How can a protein grip a surface where small nonpolar side chains and exposed backbone lie among acidic groups that are costly to take out of water? That is the problem posed by this site, made of strands, loops and a helical face, on a bacterial HicB-like antitoxin domain-containing protein.

The target sequence is: MARILVIIEKGENSYGAYSPDVPGCVAVGDTREEVEQLMKEALQEHLQMMREENLPLPQSQTEAEYMDIPLSA

The binder is a nanobody, and its starting sequence is: QVQLVESGGGMVQPGGSLRLSCAASGFTVDDYLMSWVRRAPGKGPEWVSTILKGDDLAYYADSVKGRFTISRDNAKNTLYLQMNSLKPEDTALYYCARSNRKTASLGSLDYWGQGTQVTVSS

Folding the sequences together gives this model.
Amino acid sequence: MARILVIIEKGENSYGAYSPDVPGCVAVGDTREEVEQLMKEALQEHLQMMREENLPLPQSQTEAEYMDIPLSA
Amino acid sequence: QVQLVESGGGMVQPGGSLRLSCAASGFTVDDYLMSWVRRAPGKGPEWVSTILKGDDLAYYADSVKGRFTISRDNAKNTLYLQMNSLKPEDTALYYCARSNRKTASLGSLDYWGQGTQVTVSS
Repeated sequence: MARILVIIEKGENSYGAYSPDVPGCVAVGDTREEVEQLMKEALQEHLQMMREENLPLPQSQTEAEYMDIPLSA
Repeated sequence: QVQLVESGGGMVQPGGSLRLSCAASGFTVDDYLMSWVRRAPGKGPEWVSTILKGDDLAYYADSVKGRFTISRDNAKNTLYLQMNSLKPEDTALYYCARSNRKTASLGSLDYWGQGTQVTVSS
């Protein structure tokens, strides 16, 4: 089992997904739930190919955080 | 029959700009995730950018982010890569490639063009 950070972005008509630590693996879906599942499948296929070729799996080097930022009036 | 033809490559000095084109036939570019991939001499393929179908969302490799812009012109059925602030490490053969309709990865690119050479040197 590998832990990969996935970023989901809302576009005008769809959702996009990518991972900072797995360049080039992306997905698009009509709903957040769809794109999340598609990205999971794409990542699983990509990582399985890397294992079959004896390539090192990507390291999870990226984190994401929501921060509360005080704003002045 | 699906065909992708890249053009617009050439020799340019560091800091220069080029715009690559990828003319597609046999399918509609807006229906697929479309990617640019490059191969530098002696290296394997490196993903550069992917544009999502039907939307203006696009993703870029860290090494080109802020300098390159992927786009498409649906009326001309053509994919573009605008490359600004070019560096010697951008020297490579640039391919456009088609993925399926909802996902893309280097392992899922089913049609590739023959590539257009970009050389960045003084």

Numbering runs sequentially along each chain and follows no antibody scheme. All structures and binding outcomes here are computed, not measured. Each candidate makes replacements in the parent sequence, meaning the best binder design up to that point, and is compared with it.

## Candidate 1

In the binder, Asp55 hydrogen-bonds to target Asn13 and Ser14, Tyr59 hydrogen-bonds to target Glu9, and Lys102 forms a salt bridge with target Glu34. Would the D55L+Y59F+K102I variant be expected to bind less well than the parent sequence?

Yes, far weaker binding is predicted, and no reliable complex emerges. Each replacement removes a polar group that had a partner, a plausible cost, though their shares cannot be separated.

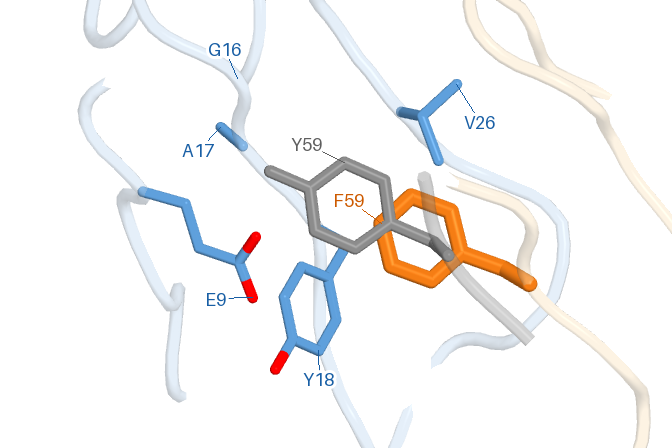
Y59F is shown with the old side chain gray, the new one orange, and target Glu9, Tyr18 and Val26 blue. The close-ups each come from a single predicted structure, whose polar contacts are dashed; only those that persist from model to model count as bonds in the text.

## Candidate 2

Binder Tyr59 also rests on target Gly16, Tyr18 and Val26. Thr103 touches target Ala27, Leu38 and Ala42, while Ala104 pairs backbones with target Val26. Does Y59N+T103L+A104V disrupt association with the target?

Yes, association is predicted to suffer. Asn59 loses target Glu9 and Gly16, and Leu103 loses target Leu38. These losses may outweigh gains such as Val104 packing against target Val26.

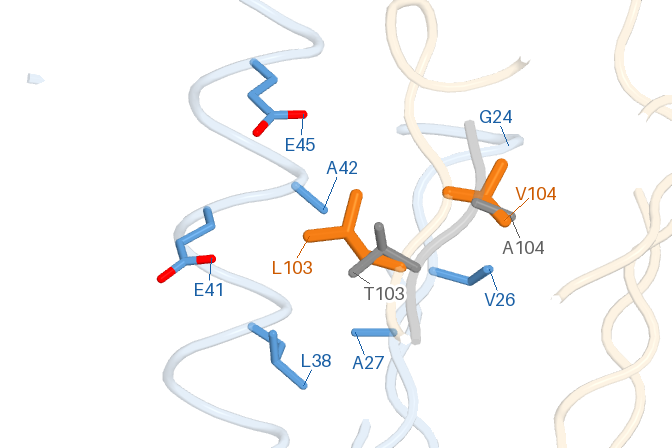
T103L and A104V appear beside target Val26, Ala27, Leu38 and Ala42.

## Candidate 3

Binder Leu52 lies against target Val28 and Leu57 against target Gly11, while Ala104 bonds to the backbone of target Val26. Suppose someone swaps in L52V+L57Y+A104V. Is that an upgrade for binding?

No, the prediction is more of a wash. Val52 keeps its contact and Val104 adds packing on target Val26, but Tyr57 finds no steady partner. Gains and losses across the interface seem to cancel.

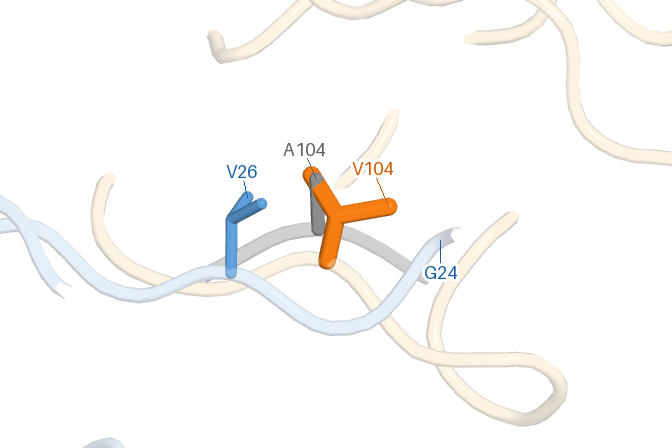
A104V is drawn with target Gly24 and Val26.

## Candidate 4

Binder Leu33 grazes target Val26 and Val28, Tyr59 bonds to target Glu9, and Ser105 touches target Cys25. Is L33V+Y59M+S105T predicted to let the binder engage the target more strongly?

No, it is expected to engage less strongly. Val33 stays peripheral, Thr105 adds target Ala42, and Met59 covers the strand surface but lacks the Glu9 bond. Nonpolar coverage alone may not substitute for tyrosine.

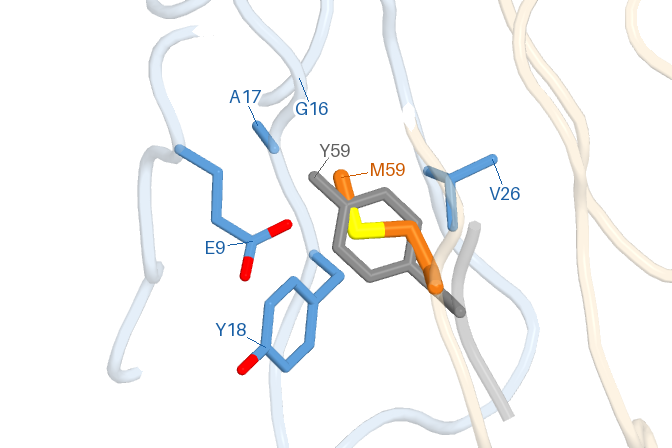
Y59M is shown among target Glu9, Gly16, Ala17, Tyr18 and Val26.

## Candidate 5

Binder Leu57 touches target Gly11, Arg101 skims target Val28, and Ala104 pairs with target Val26. What happens to binding in the L57Q+R101W+A104Y variant?

It is predicted to go down sharply. The binder cannot be placed with confidence, so contacts offer no explanation. One possibility is that tyrosine at 104 is too bulky where the two backbones meet.

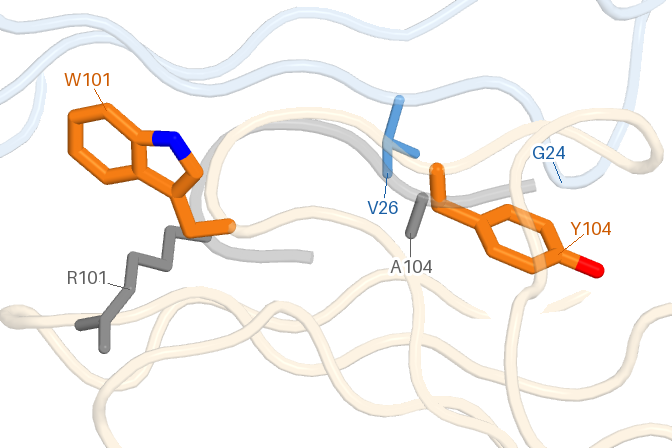
A104Y and R101W appear with target Gly24 and Val26.

## Candidate 6

Binder Gly54 hardly reaches target Asn13, while Ala104 and Ser105 meet target Val26 and Cys25, respectively. Would the G54T+A104M+S105L variant be expected to bind less well than the parent sequence?

No, comparable binding is predicted. Thr54 hydrogen-bonds to target Ser14, Met104 keeps the backbone bond and touches target Gly24, and Leu105 shifts to target Ala42 and Glu45. These added contacts bring no net benefit, for reasons that are unclear.

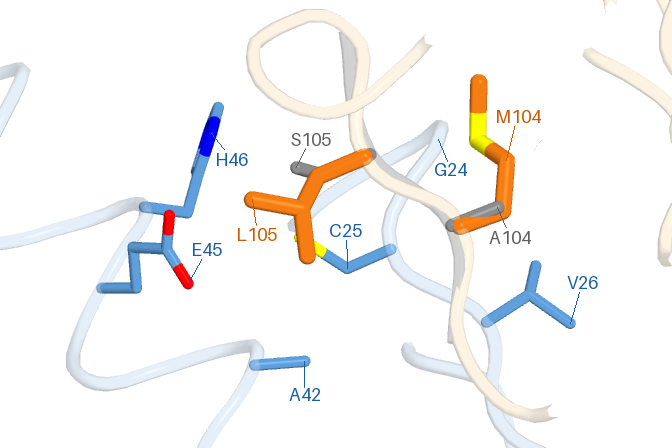
S105L and A104M are shown with target Gly24, Val26, Ala42 and Glu45.

## Candidate 7

Binder Tyr59 spans target Glu9, Gly16, Tyr18 and Val26, whereas Arg101 only brushes target Val28. Does Y59D+R101I disrupt association?

Yes, modelled association is weakened, with no dependable bound arrangement. Aspartate removes the ring and would put a negative charge near target Glu9, making it the likelier culprit.

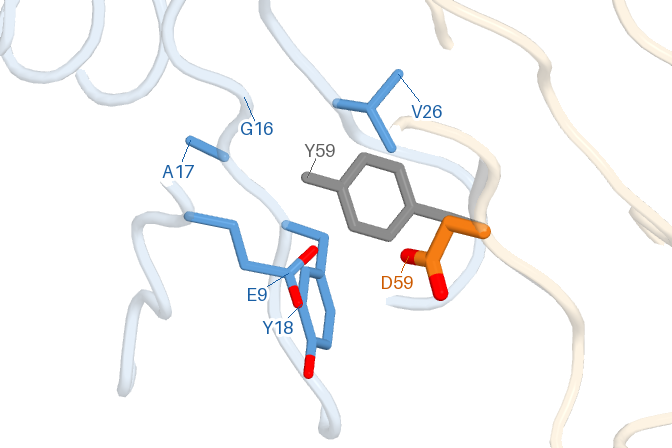
Y59D, laid onto the parent sequence's pose, is drawn with target Glu9, Tyr18 and Val26.

## Candidate 8

Binder Leu52 and Leu57 rest on target Val28 and Gly11, respectively. Suppose someone swaps in L52Y+L57F. Is that an upgrade?

No, predicted binding is about level. Tyr52 keeps target Val28, and Phe57 spreads over target Glu9, Gly11, Ser14, Tyr15 and Gly16. However, binder Tyr59 loses its Glu9 bond and Gly16 contact, suggesting that the two rings compete for one patch.

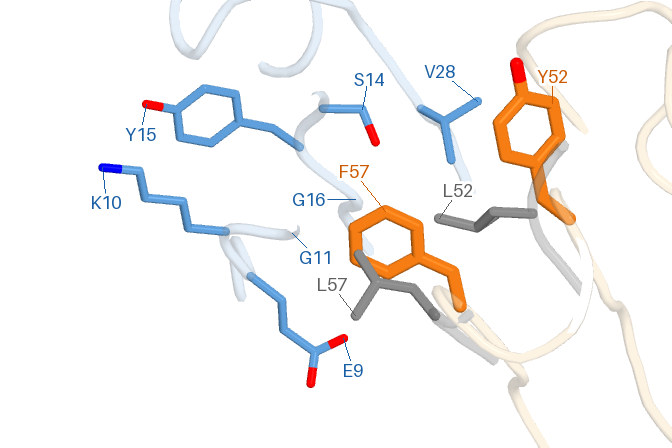
L57F and L52Y appear with target Glu9, Gly11, Gly16 and Val28.

## Candidate 9

Binder Leu57 contacts target Gly11, Ala104 pairs with target Val26, and Leu106 grazes target Gly24. Is L57H+A104Y+L106S expected to let the binder engage more strongly?

No, far less strongly by prediction, and no credible binding geometry is found. Tyr104 has now accompanied a large loss in two different combinations, which strengthens the suspicion of crowding without proving it.

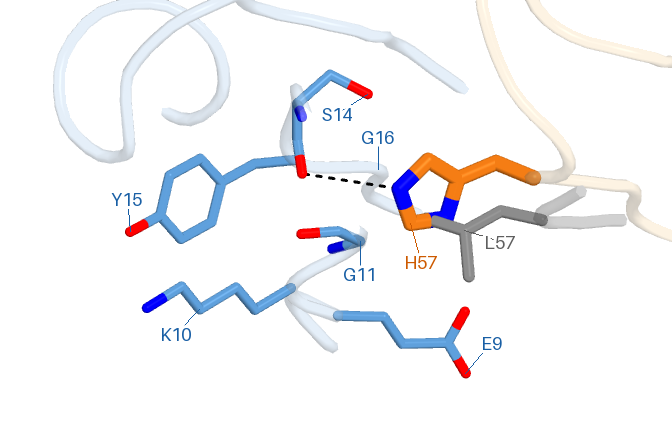
L57H is shown beside target Glu9, Gly11 and Ser14.

## Candidate 10

The parent sequence is still the starting design, with Lys53 against target Val28 and Ser105 against target Cys25. What happens to binding with K53P+S105I?

It is predicted to go up, and both replacements are carried forward. Pro53 keeps the Val28 contact, Ile105 lies along target Ala42, Glu45 and His46, and binder Ser108 gains a hydrogen bond to that glutamate. Isoleucine may cover the helix better, and proline may stiffen CDR2.

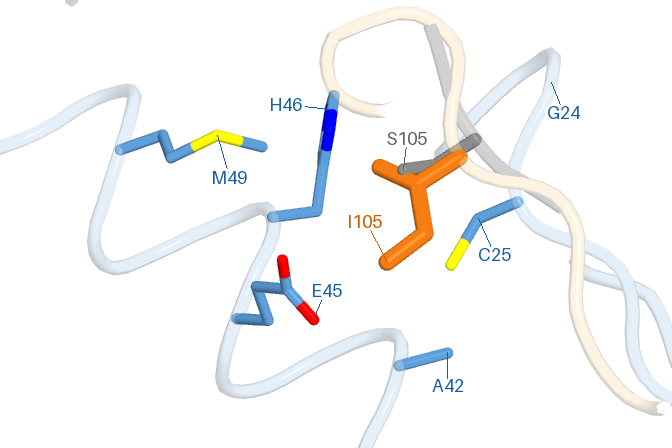
S105I is drawn with target Cys25, Ala42, Glu45 and His46.

## Candidate 11

Binder Val29 has no stable target contact, Ala104 pairs with target Val26, and Ile105 covers the target helix. Would the V29I+A104I+I105S variant be expected to bind less well than the parent sequence?

Yes, much weaker binding is predicted. Ile29 remains unengaged and Ile104 keeps the backbone bond, but Ser105 only skims target Gly24 and His46. Lost helix packing probably contributes, and new salt bridges from binder Arg101 and Lys102 do not compensate.

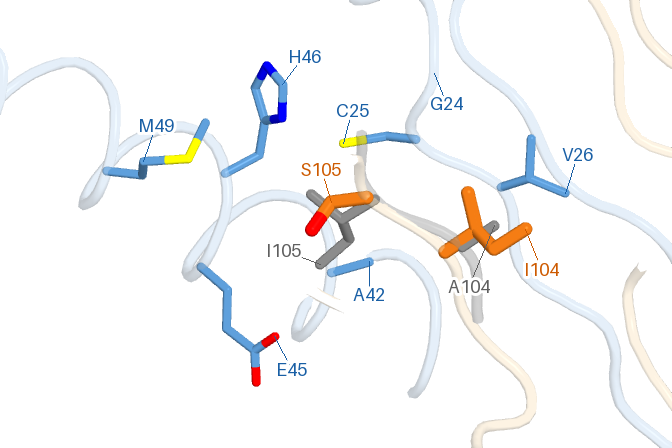
I105S and A104I appear with target Gly24, Val26, Ala42 and His46.

## Candidate 12

Binder Leu52 touches target Val28, and Thr103 touches target Ala27, Leu38 and Ala42. Asp55 bonds to the target loop from Glu12 to Ser14, close to that glutamate's like charge. Does L52V+D55Q+T103Y disrupt association?

No, association is predicted to improve, and all three replacements enter the parent sequence. Val52 keeps its contact, and Gln55 bonds to target Glu12 and Ser14. Tyr103 packs against target Ala27, Glu41 and Ala42 and hydrogen-bonds to Glu45. Binder Arg101 and Lys102 gain salt bridges to target Glu45 and Asp30, respectively. Better pairing with the target's acids may explain the gain, though this comparison isolates no replacement.

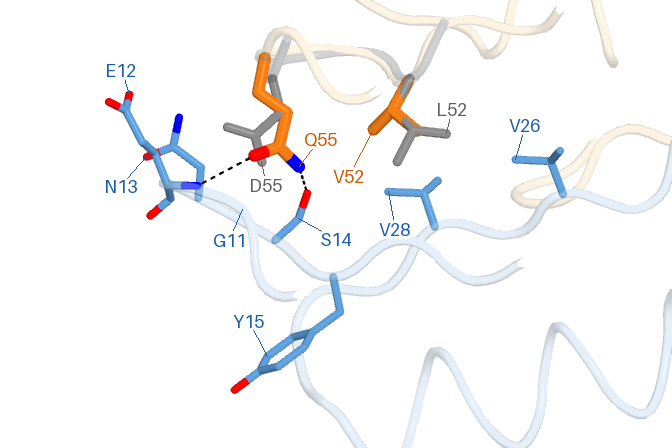
D55Q and L52V are shown with target Glu12, Asn13, Ser14 and Val28.

## Candidate 13

Binder Arg101 and Tyr103 now both engage target Glu45, while Lys102 bridges target Asp30 and Glu34. Suppose someone swaps in R101N+K102V+Y103W. Is that an upgrade?

No, it is a steep predicted downgrade, with no trustworthy structure to inspect. Removing two positive charges and a hydroxyl plausibly leaves CDR3 poorly matched to this acidic surface.

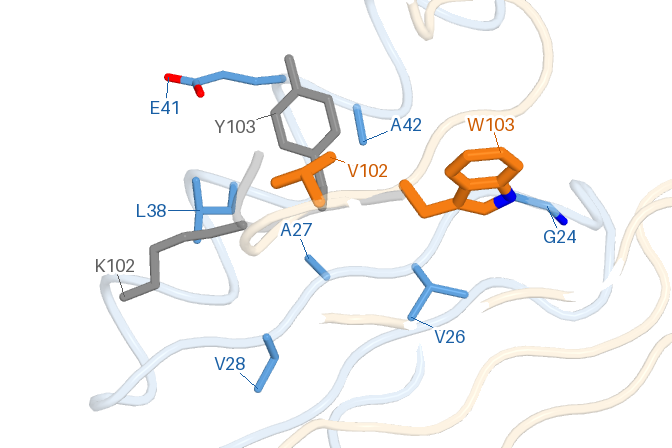
Y103W and K102V appear with target Ala27, Val28, Leu38 and Glu41.

## Candidate 14

Binder Leu57 touches target Gly11, and Tyr103 bonds to target Glu45. Besides its salt bridges, Lys102 pairs backbones with target Val28 and leans on target Leu38. Is L57N+K102M+Y103W predicted to let the binder engage more strongly?

No, computed engagement is far weaker. Met102 preserves the backbone bond and packing but has no charge, Trp103 lacks the Glu45 bond, and Asn57 scarcely reaches Gly11. The pattern suggests that packing cannot replace these polar interactions.

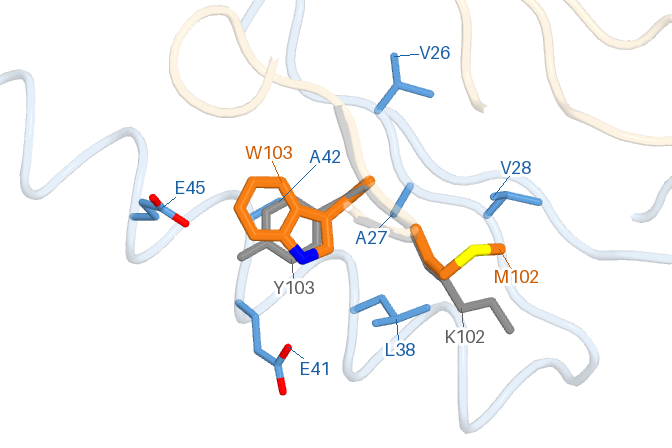
Y103W and K102M are drawn with target Val28, Leu38, Ala42 and Glu45.

## Candidate 15

Binder Gln55 contacts target Gly11, Glu12 and Ser14, and Ile105 sits against target Cys25, Ala42, Glu45 and His46. What happens to binding with Q55H+I105K?

It is expected to fall steeply. His55 retains only the Ser14 bond, while Lys105 loses target Ala42 and forms no salt bridge with Glu45. An unpaired charge may be costly here despite the acid nearby.

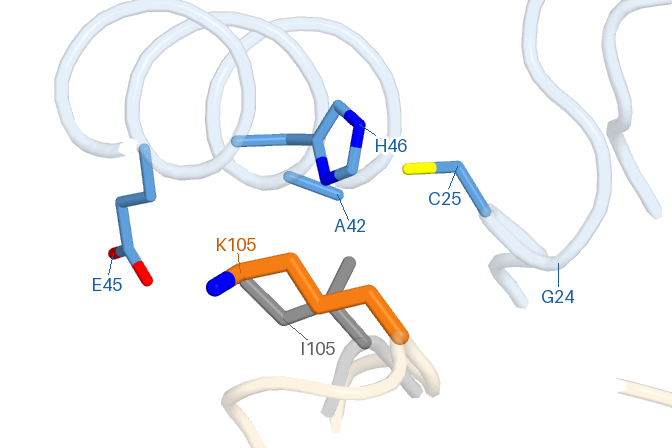
I105K is shown among target Cys25, Ala42, Glu45 and His46.

## Candidate 16

Binder Gly54 brushes target Asn13, and Ala104 pairs backbones with target Val26. Would the G54A+A104G variant be expected to bind less well than the parent sequence?

Yes, far weaker binding is predicted. Ala54 has no lasting contact, Gly104 keeps its bond, and binder Ile105 loses target Ala42. Such modest changes hardly explain the drop. Glycine may loosen CDR3, or alanine may strain the CDR2 turn.

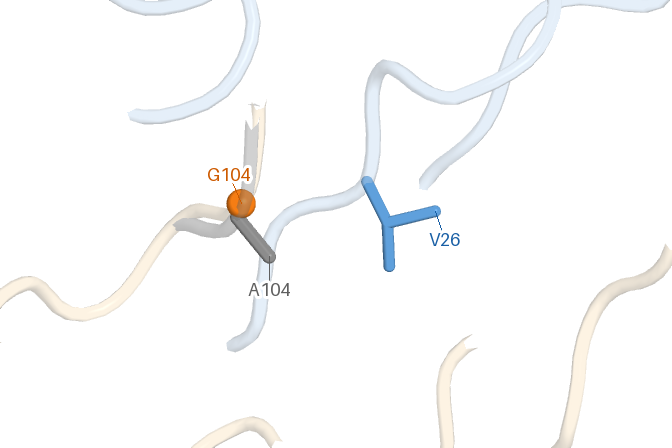
A104G appears beside target Val26.

## Candidate 17

Binder Val52 touches target Val28, while Gln55 bonds to target Ser14 and the backbone of target Glu12. Does V52L+Q55D disrupt association?

No, predicted association is promoted, and both starting residues are restored and kept. Leu52 rests on target Val28, and Asp55 bonds to the backbones of target Glu12, Asn13 and Ser14, plus the serine side chain. The compact carboxylate may suit this loop better than glutamine, although leucine could also contribute.

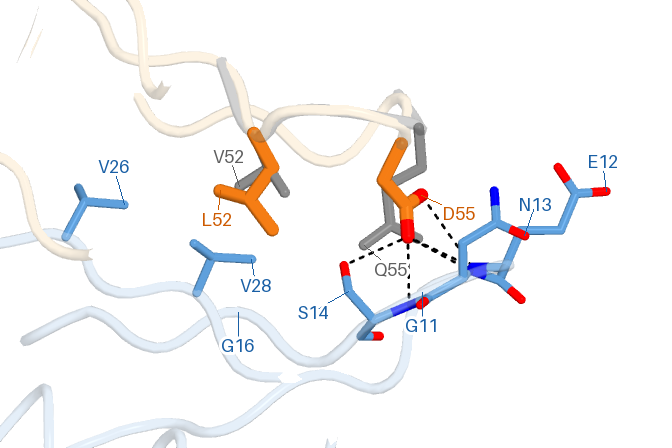
Q55D and V52L are shown with target Glu12, Asn13, Ser14 and Val28.

## What the target asks of a binder

Candidate 17 ranks best overall, and its sequence is: QVQLVESGGGMVQPGGSLRLSCAASGFTVDDYLMSWVRRAPGKGPEWVSTILPGDDLAYYADSVKGRFTISRDNAKNTLYLQMNSLKPEDTALYYCARSNRKYAILGSLDYWGQGTQVTVSS

It carries K53P+T103Y+S105I and is predicted to bind far better than the start. Because it differs from candidate 10 only by T103Y, that replacement can be credited with the improvement between them.

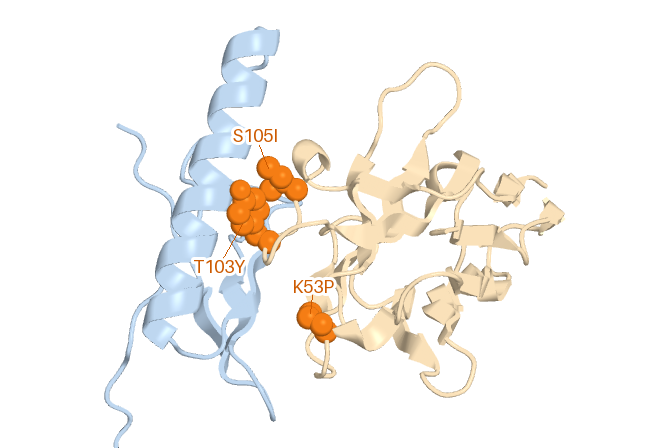
The whole final complex shows the target in pale blue, the binder in pale orange, and side chains that differ from the start as orange spheres.

The predictions favor a CDR3 that pairs its backbone with target Val28 and Val26 through binder positions 102 and 104. Around that pairing, they favor positive charges at 101 and 102 for the target's acids, tyrosine at 103 to combine packing with a hydrogen bond, and isoleucine at 105 against the helix. Alanine suits 104, where valine and methionine also appear tolerable.

Elsewhere in the binder, they favor Asp55 for the target loop's backbone and Tyr59 for both strand packing and the bond to target Glu9. Binder Leu33, Leu52 and Pro53 surround target Val28, while framework Trp47 covers target Pro23 and Gly24. Larger rings at binder positions 52 and 57 show no net advantage.

The predictions disfavor candidates that replace Tyr59, remove the charge at 102, or carry tryptophan at 103, lysine at 105, or tyrosine, isoleucine or glycine at 104. Each of these appears alongside other replacements, so each warning remains an inference.